The target is an acyl dehydratase from Actinomycetes. Its site combines a helical stretch bearing exposed charges with neighbouring loops rich in proline, glycine and phenylalanine.

Target sequence: MTLVVRGMDEIRALAGRDLGHSSWREVTQELIDAFADVSGDHQWIHTDPERAAEGPFGRTIAHGYLTLSWGIPLVAELLRVEGVGMALNYGVNKVRFPSPVPVGSRVRLHARVVDVVPVKGDGVQVTREFTFEVEGQEKPACVAESLTRYYP

Starting antibody Fv: VH: QVQLVQSGAEVKKPGASVKVSCKASGYTGGILIINWVRQAPGQGLEWMGWIDIDKGKANYAQKVQGRVTMTADTSTSTAYMDLRSLRSDDTAVYYCARKIVDFSPGKRTVEVVWGQGTTVTVSS VL: DIVMTQTPLSLSVTPGQPASISCKSSQSLLFYDGINLLYWYLQKPGQPPQLLIYEASNRASGVPDRFSGSGSGTDFTLKISRVEAEDVGIYYCMQRYDYPFTFGQGTKVEIK

Co-folded model of the target and the binder:
Amino acid sequence: MTLVVRGMDEIRALAGRDLGHSSWREVTQELIDAFADVSGDHQWIHTDPERAAEGPFGRTIAHGYLTLSWGIPLVAELLRVEGVGMALNYGVNKVRFPSPVPVGSRVRLHARVVDVVPVKGDGVQVTREFTFEVEGQEKPACVAESLTRYYP
Amino acid sequence: QVQLVQSGAEVKKPGASVKVSCKASGYTGGILIINWVRQAPGQGLEWMGWIDIDKGKANYAQKVQGRVTMTADTSTSTAYMDLRSLRSDDTAVYYCARKIVDFSPGKRTVEVVWGQGTTVTVSS
Amino acid sequence: DIVMTQTPLSLSVTPGQPASISCKSSQSLLFYDGINLLYWYLQKPGQPPQLLIYEASNRASGVPDRFSGSGSGTDFTLKISRVEAEDVGIYYCMQRYDYPFTFGQGTKVEIK
Repeated sequence: MTLVVRGMDEIRALAGRDLGHSSWREVTQELIDAFADVSGDHQWIHTDPERAAEGPFGRTIAHGYLTLSWGIPLVAELLRVEGVGMALNYGVNKVRFPSPVPVGSRVRLHARVVDVVPVKGDGVQVTREFTFEVEGQEKPACVAESLTRYYP
Repeated sequence: QVQLVQSGAEVKKPGASVKVSCKASGYTGGILIINWVRQAPGQGLEWMGWIDIDKGKANYAQKVQGRVTMTADTSTSTAYMDLRSLRSDDTAVYYCARKIVDFSPGKRTVEVVWGQGTTVTVSS
Repeated sequence: DIVMTQTPLSLSVTPGQPASISCKSSQSLLFYDGINLLYWYLQKPGQPPQLLIYEASNRASGVPDRFSGSGSGTDFTLKISRVEAEDVGIYYCMQRYDYPFTFGQGTKVEIK
């Protein structure tokens, strides 16, 4: 269920809020191949099914950065911000990739707002902790701190 | 259970060809890659290459390149290794093998299944 | 080609005593995310090889805990904490880092 907040005061009230879990999304070879083309990373562990079958995971795996990039559509399932002039995907602080995402796996996002701080221009910076879970795995695929700025 | 069953022993003369089969049975999730490994009498193990049974795509070790053809019958899940222009030093036990990686249930496990071996003897 | 060198090539062990086998590769087998693409097999007399250890240190299913693997990069070790009669055979290390996949020469383990 999507949390909807309106305006800067409701954004400020998000500090410490657990946003819950997104839906599961399947990682397909077509998706991985598309990301390989965009990123220029065609290493065999991502794009060569036969070589990868002989590799440590028995199949291809998604790029770590592909998983991170899914934070954008998946967090949109959890939080919708209205009544602002601009939203900016400002950056990330710490990103780790503790476990692989084999092709055919399902991935979901767990997000929590850890901090909301003022920034220049009457804006706020929202820091969210992203944990990307893989169905059937204990370790997350990716853990990241995502920074979004909102301006009136 | 995954099982690999190979064809029987062969005796050949120098210059002949031999075709060894390897039939896969049991659980078959994922890509079915069959590796071929040989072992001359009293010697160690030598990787010869692999075949993707579904696509018929093969990768050959350079040492046997030009003399070996790996093929497959997808409908029977059977791999074949055809070694031509046999020499006495091709006398060996020929094994097929498959590596299986399973992530279910939330833990990665690795298994390698070997066929029973096919003895090929090349002598005049 | 990556050369795999095992030592010793032959080992005679009193039952219940430990055994240790070294495997050295001509280049690093350390792969993506810290995984060493190094595998250990046992070939018992008259049998095909069987997997003991995958990725340097992980025991395959059904392998007794007296078998352990260690090492990283180019230097790897297989240890048997207490050798039993059923452990006799030839032990091979194998790399799957690059084609062609290659094996060590083998280490024959016998009971004294």

Nothing here is measured: all structures and outcomes are computed predictions. Binder residues carry H: for the heavy chain or L: for the light chain, target residues have no prefix, and numbering is sequential along each chain.

In the starting design, H:Lys55 and H:Lys57 form salt bridges with Glu50, and L:Arg96 pairs with Glu54. CDR-H3 and CDR-L1 surround Pro56 and Phe57. Each new design is made from, and compared with, the best so far, called the current lead.

## Design 1

Combining H:isoleucine 31 to glycine, H:arginine 108 to glycine, L:phenylalanine 31 to leucine and L:tyrosine 32 to leucine is predicted to impair binding severely. Originally, H:Ile31 touches Pro49 and Ala53, H:Arg108 hydrogen-bonds to the Pro56 backbone, and the light-chain rings cover Trp44, Ile45, Pro56 and Ile61. Smaller side chains probably bury less surface, though no reliable pose emerges.

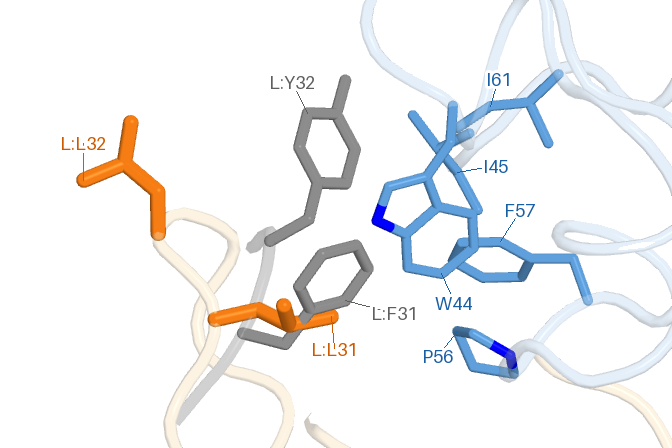
L:Phe31 and L:Tyr32 (old, gray) become leucines (new, orange), overlaid on the earlier pose near Trp44, Ile45 and Ile61 (target, blue). Dashes in these pictures mark polar contacts in a single prediction; some don't hold up in repeat predictions, and the text doesn't count them.

## Design 2

With H:asparagine 35 to tyrosine, H:lysine 99 to glycine, H:valine 101 to isoleucine and L:tyrosine 99 to asparagine, the design comes out far behind in the prediction. The substitutions remove side chains that hydrogen-bond to Glu54 and Gly55, and alter those against Phe57, Gly58 and Arg51. The new pose is too uncertain to show what matters most.

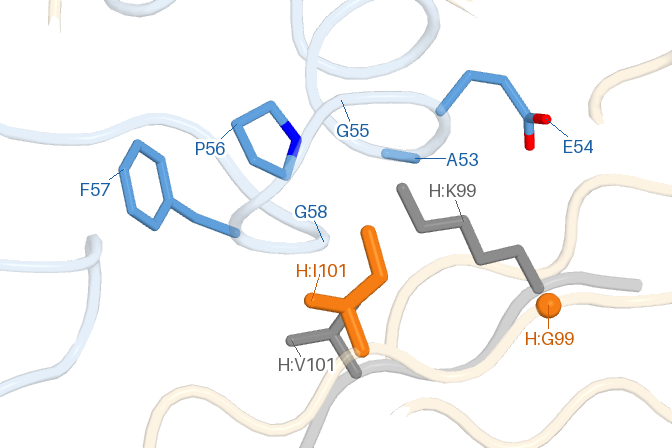
H:Val101 to isoleucine and H:Lys99 to glycine, overlaid on the earlier pose beside Glu54, Gly55 and Phe57.

## Design 3

The predicted effect of H:isoleucine 31 to tyrosine with L:glutamate 55 to isoleucine is strongly negative. Tyrosine may fit poorly beside Pro49 and Ala53, and replacing L:Glu55 may disturb its contact with Pro56. Without a dependable pose, both ideas remain guesses. The starting design is still the current lead.

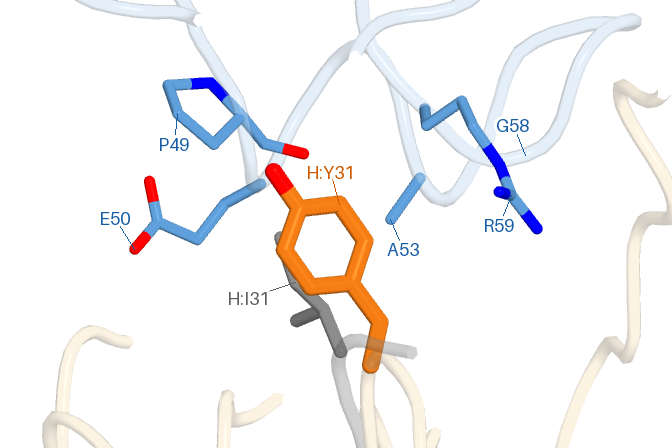
H:Ile31 to tyrosine, overlaid on the earlier pose near Pro49, Glu50 and Ala53.

## Design 4

Pairing H:isoleucine 33 to valine with H:lysine 99 to histidine is predicted to improve binding. Valine keeps Glu50 and touches Ala53 instead of Glu54. Where lysine hydrogen-bonds to the backbones of Glu54 and Gly55, histidine bonds to that of Ala53 and rests against Glu54. H:Val101 also reaches Pro56, suggesting that shorter side chains let the surfaces settle together. Both substitutions carry forward.

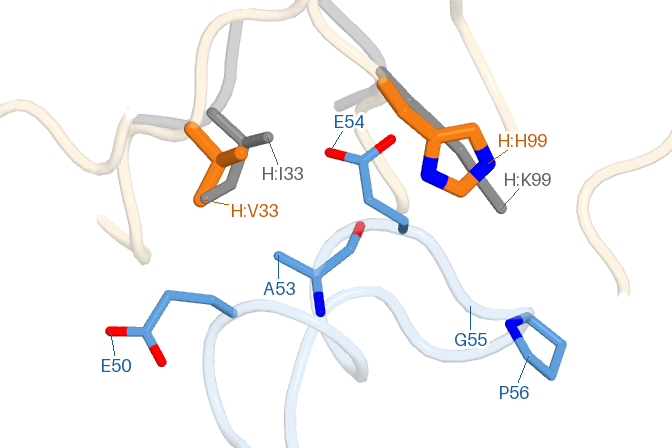
H:Ile33 to valine and H:Lys99 to histidine, beside Glu50, Ala53 and Glu54.

## Design 5

A design with H:asparagine 35 to arginine and H:lysine 55 to isoleucine is predicted to bind far worse. The pose changes: H:Arg35 pairs with Glu50 in place of the asparagine's hydrogen bond to Glu54, while H:Ile55 lies against Gln29 and Pro49 without the lysine's bridge to Glu50. Salt bridges to the same residue are apparently not interchangeable.

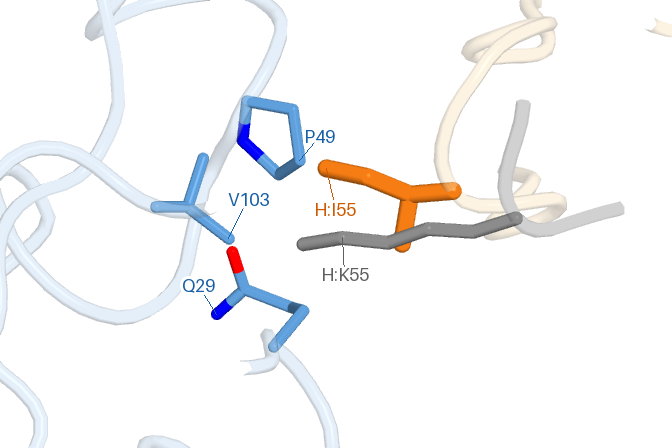
H:Lys55 to isoleucine near Gln29 and Pro49, with the old binder overlaid on the new pose.

## Design 6

Together, H:aspartate 52 to histidine and H:histidine 99 to tyrosine have a negative predicted effect. Removing the negative charge beside Glu50 should ease repulsion. However, H:Tyr99 bonds to the backbone of Gly55 rather than Ala53, and H:Val33 trades Glu50 and Ala53 for Glu54. The larger ring may unsettle the local fit, though its effect is not isolated.

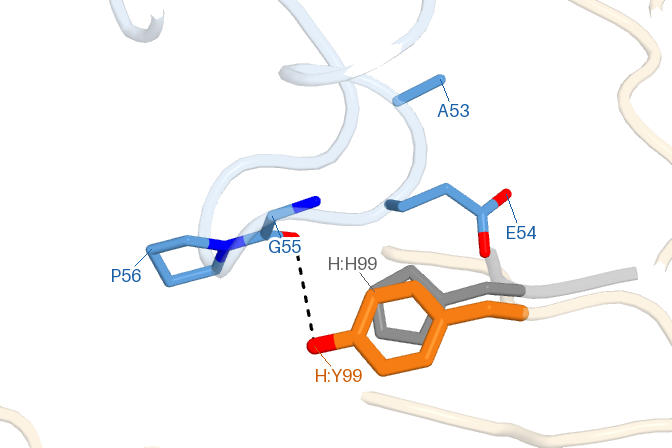
H:His99 to tyrosine, beside Ala53, Glu54 and Gly55.

## Design 7

With H:phenylalanine 103 to tyrosine and L:aspartate 33 to phenylalanine, the design comes out ahead in the prediction. The aspartate has no lasting contact, whereas L:Phe33 lies across Phe57, Pro98, Ser99 and Pro100, a largely nonpolar patch suited to a ring. H:Tyr103 keeps Pro102, reaches Arg59 and hydrogen-bonds to the Phe57 backbone. L:Tyr32 also gains a hydrogen bond to Gln43. Either substitution may contribute, and both enter the current lead.

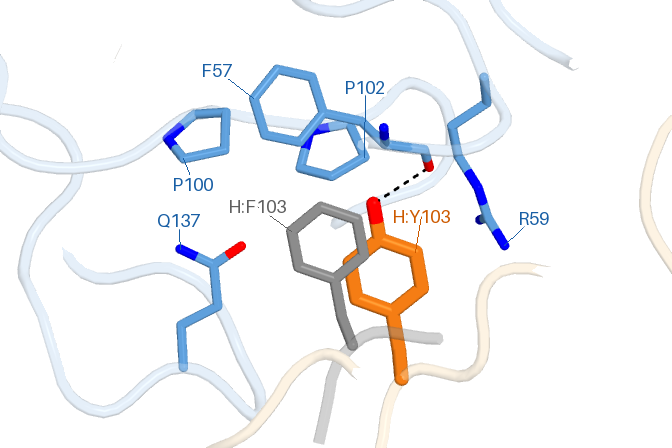
H:Phe103 to tyrosine, among Phe57, Arg59 and Pro102.

## Design 8

Changing L:arginine 96 to asparagine and L:tyrosine 97 to aspartate leaves predicted binding about the same. L:Asn96 loses the salt bridge to Glu54 but still bonds to its backbone. L:Asp97 keeps the hydrogen bond to Arg51, which uses the binder's main chain. This particular bridge therefore seems dispensable here, but the current lead stays.

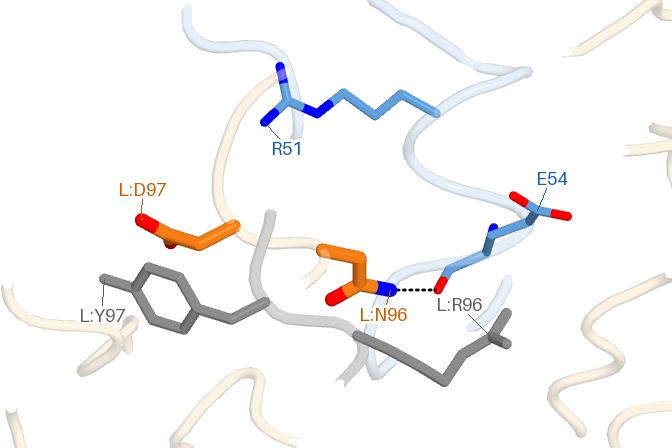
L:Arg96 to asparagine and L:Tyr97 to aspartate, beside Arg51 and Glu54.

## Design 9

The set H:lysine 55 to tryptophan, H:proline 105 to tryptophan, L:phenylalanine 33 to tryptophan and L:phenylalanine 101 to glutamine is predicted to impair binding greatly. L:Trp33 still covers much of its patch, but H:Trp105 finds no stable partner. H:Trp55 only grazes Glu50, and L:Gln101 scarcely reaches Glu54. Losing the lysine's salt bridge and the ring against Arg51 and Glu54 plausibly explains the drop.

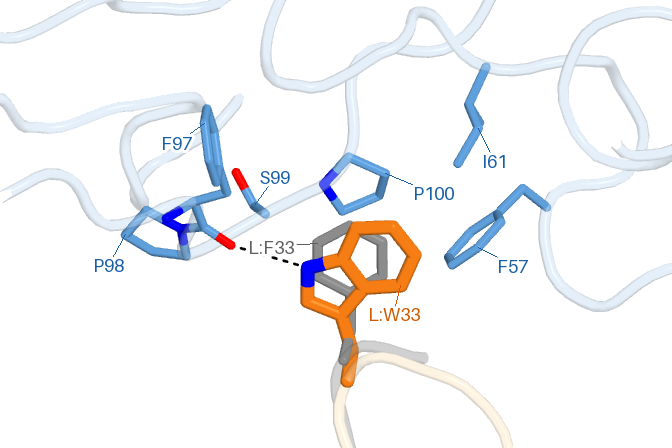
L:Phe33 to tryptophan, near Phe57, Ile61, Phe97 and Pro100.

## Design 10

For H:isoleucine 31 to proline, H:aspartate 102 to glutamate, H:arginine 108 to lysine and L:phenylalanine 101 to arginine, the predicted effect is positive. Compact H:Pro31 meets Glu50 and Ala53 as well as Pro49, and L:Arg101 replaces ring contacts with a salt bridge to Glu54. H:Trp50 gains contact with Arg51 and Glu54.

H:Lys108 preserves the bond to the Pro56 backbone, while H:Glu102, like the aspartate, has no regular partner. Proline and arginine are thus the likelier contributors, although neither is tested alone. The whole set carries forward.

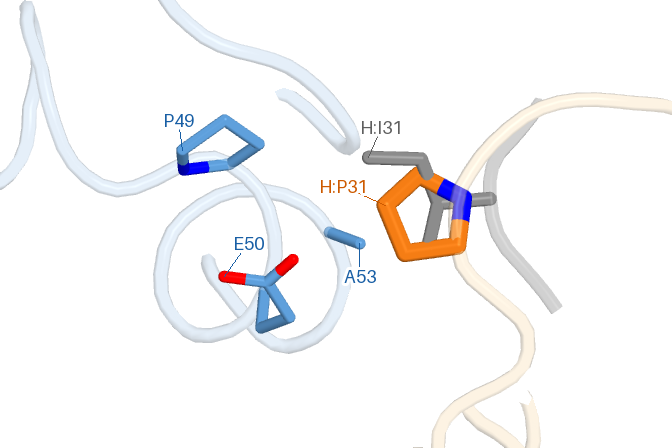
H:Ile31 to proline, beside Pro49, Glu50 and Ala53.

## Design 11

After H:proline 31 to valine and H:histidine 99 to phenylalanine, the design is predicted to bind worse. Valine loses Pro49. Histidine, which in the current lead hydrogen-bonds to the Gly55 backbone, gives way to a ring that touches Glu54 but cannot make that bond. Either loss could be responsible.

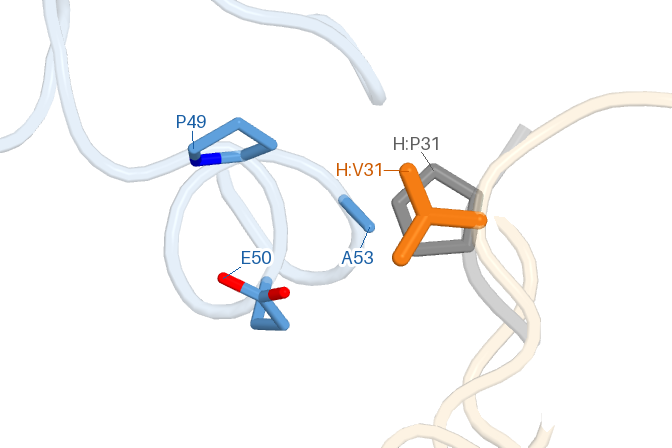
H:Pro31 to valine, beside Pro49, Glu50 and Ala53.

## Design 12

Reverting H:proline 31 to isoleucine and L:phenylalanine 33 to aspartate puts the design behind in the prediction. Isoleucine retains only Pro49, and aspartate leaves the patch of Phe57, Ile61 and Pro98 to Pro100. This supports the joint value of the proline and phenylalanine without separating their contributions.

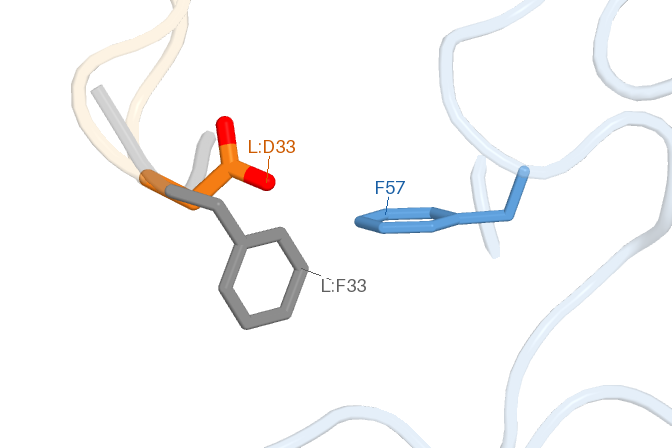
L:Phe33 to aspartate near Phe57, with the old binder overlaid on the new pose.

## Design 13

The predicted effect of H:proline 31 to tyrosine with L:phenylalanine 33 to valine is sharply negative. Tyrosine touches the same residues as proline, so its contacts reveal no penalty. Valine merely brushes Phe57 and Phe97, and L:Tyr32 loses its bond to Gln43. The patch seems to need reach as well as hydrophobicity, though the tyrosine's bulk may also matter.

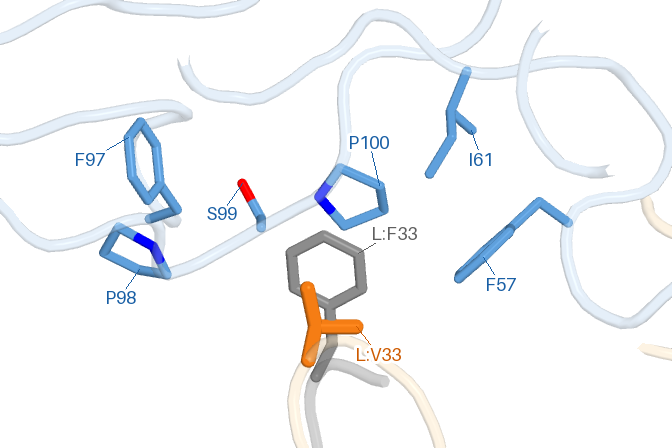
L:Phe33 to valine, near Phe57, Phe97 and Pro100.

## Design 14

Combining H:lysine 107 to serine, L:phenylalanine 31 to valine, L:tyrosine 39 to serine and L:tyrosine 99 to aspartate is predicted to impair binding. The serines replace residues with little or no target contact. More likely causes are L:Val31, which loses Trp44, Pro56 and Phe57, and L:Asp99, which stays against Arg51 but lacks the hydrogen bond to Glu54.

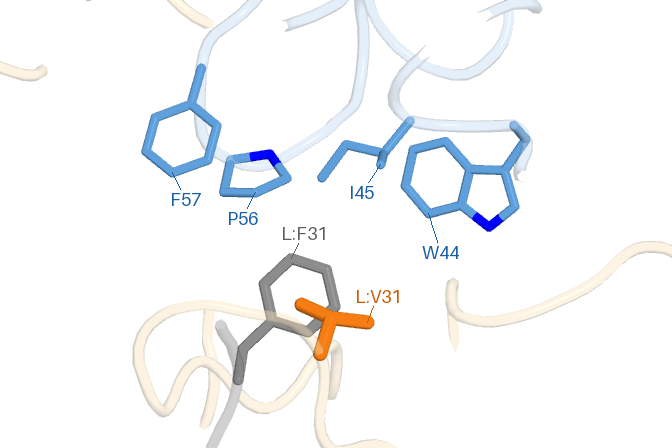
L:Phe31 to valine, near Trp44, Pro56 and Phe57.

## Design 15

Predicted binding is essentially unchanged by H:lysine 107 to leucine with L:leucine 37 to methionine. The first gives up only a marginal contact with Gly136, and the second keeps a similarly sized nonpolar side chain against Pro56. Neither is carried forward.

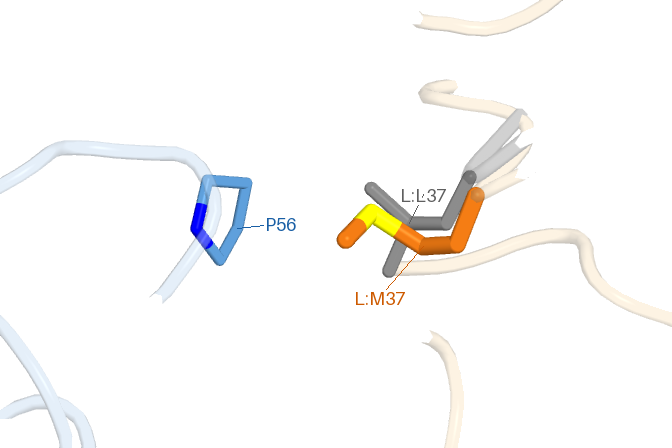
L:Leu37 to methionine, beside Pro56.

## Design 16

With H:tryptophan 50 to arginine and L:leucine 37 to glycine, the design is predicted to bind much worse. Tryptophan spans Glu50, Arg51 and Glu54, whereas arginine only hydrogen-bonds to the Glu50 backbone. Glycine loses Pro56, and H:Pro31 and H:Val33 also shed contacts. Added positive charge apparently cannot offset the lost packing, even near glutamates.

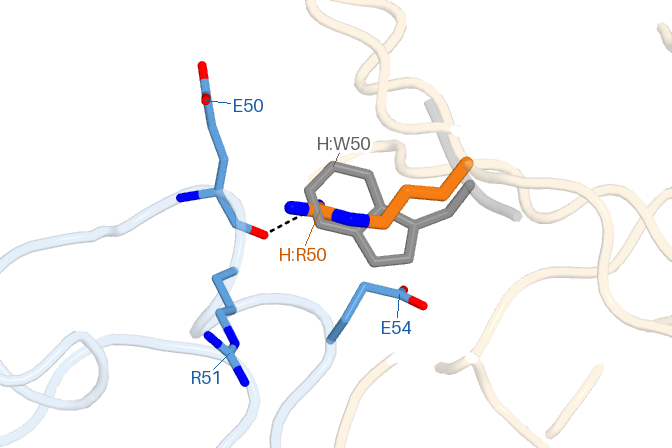
H:Trp50 to arginine, beside Glu50, Arg51 and Glu54.

## The overall lead

Design 10 is the best of the series. It is predicted to bind far better than the starting design, and its interface is modelled with confidence.

Final sequence: VH: QVQLVQSGAEVKKPGASVKVSCKASGYTGGPLVINWVRQAPGQGLEWMGWIDIDKGKANYAQKVQGRVTMTADTSTSTAYMDLRSLRSDDTAVYYCARHIVEYSPGKKTVEVVWGQGTTVTVSS VL: DIVMTQTPLSLSVTPGQPASISCKSSQSLLFYFGINLLYWYLQKPGQPPQLLIYEASNRASGVPDRFSGSGSGTDFTLKISRVEAEDVGIYYCMQRYDYPRTFGQGTKVEIK

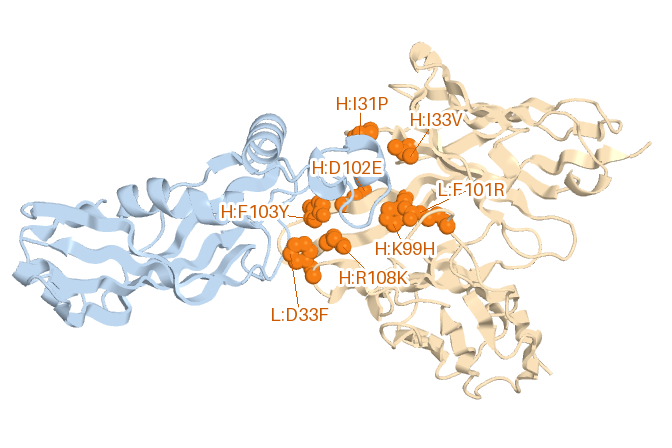
The whole final complex, with the target pale blue, the binder pale orange and side chains that differ from the start as orange spheres.

## What this target wants

Along the helical stretch, the predictions favor well-placed positive charges combined with close packing. H:Lys55 and H:Lys57 pair with Glu50, while L:Arg101 and the seemingly more replaceable L:Arg96 pair with Glu54. Broad H:Trp50, compact H:Pro31 and H:Val33, and hydrogen-bonding L:Tyr99 fill in around them.

Over the nonpolar surface, they favor aromatic rings: L:Phe31 against Trp44, Pro56 and Phe57, and L:Phe33 across Phe57, Ile61 and Pro98 to Pro100. Leucine or methionine suits L:37. The exposed backbone from Gly55 to Phe57 is matched by the hydrogen-bond donors H:His99, H:Lys108 and H:Tyr103.

The predictions disfavor designs that shrink the CDR-L1 rings, put glycine at contact positions, replace H:Trp50 or H:Lys55, enlarge H:Asn35, or place tyrosine at H:31 or a larger ring at H:99. Because every design changes more than one residue, these preferences for individual positions remain inferences.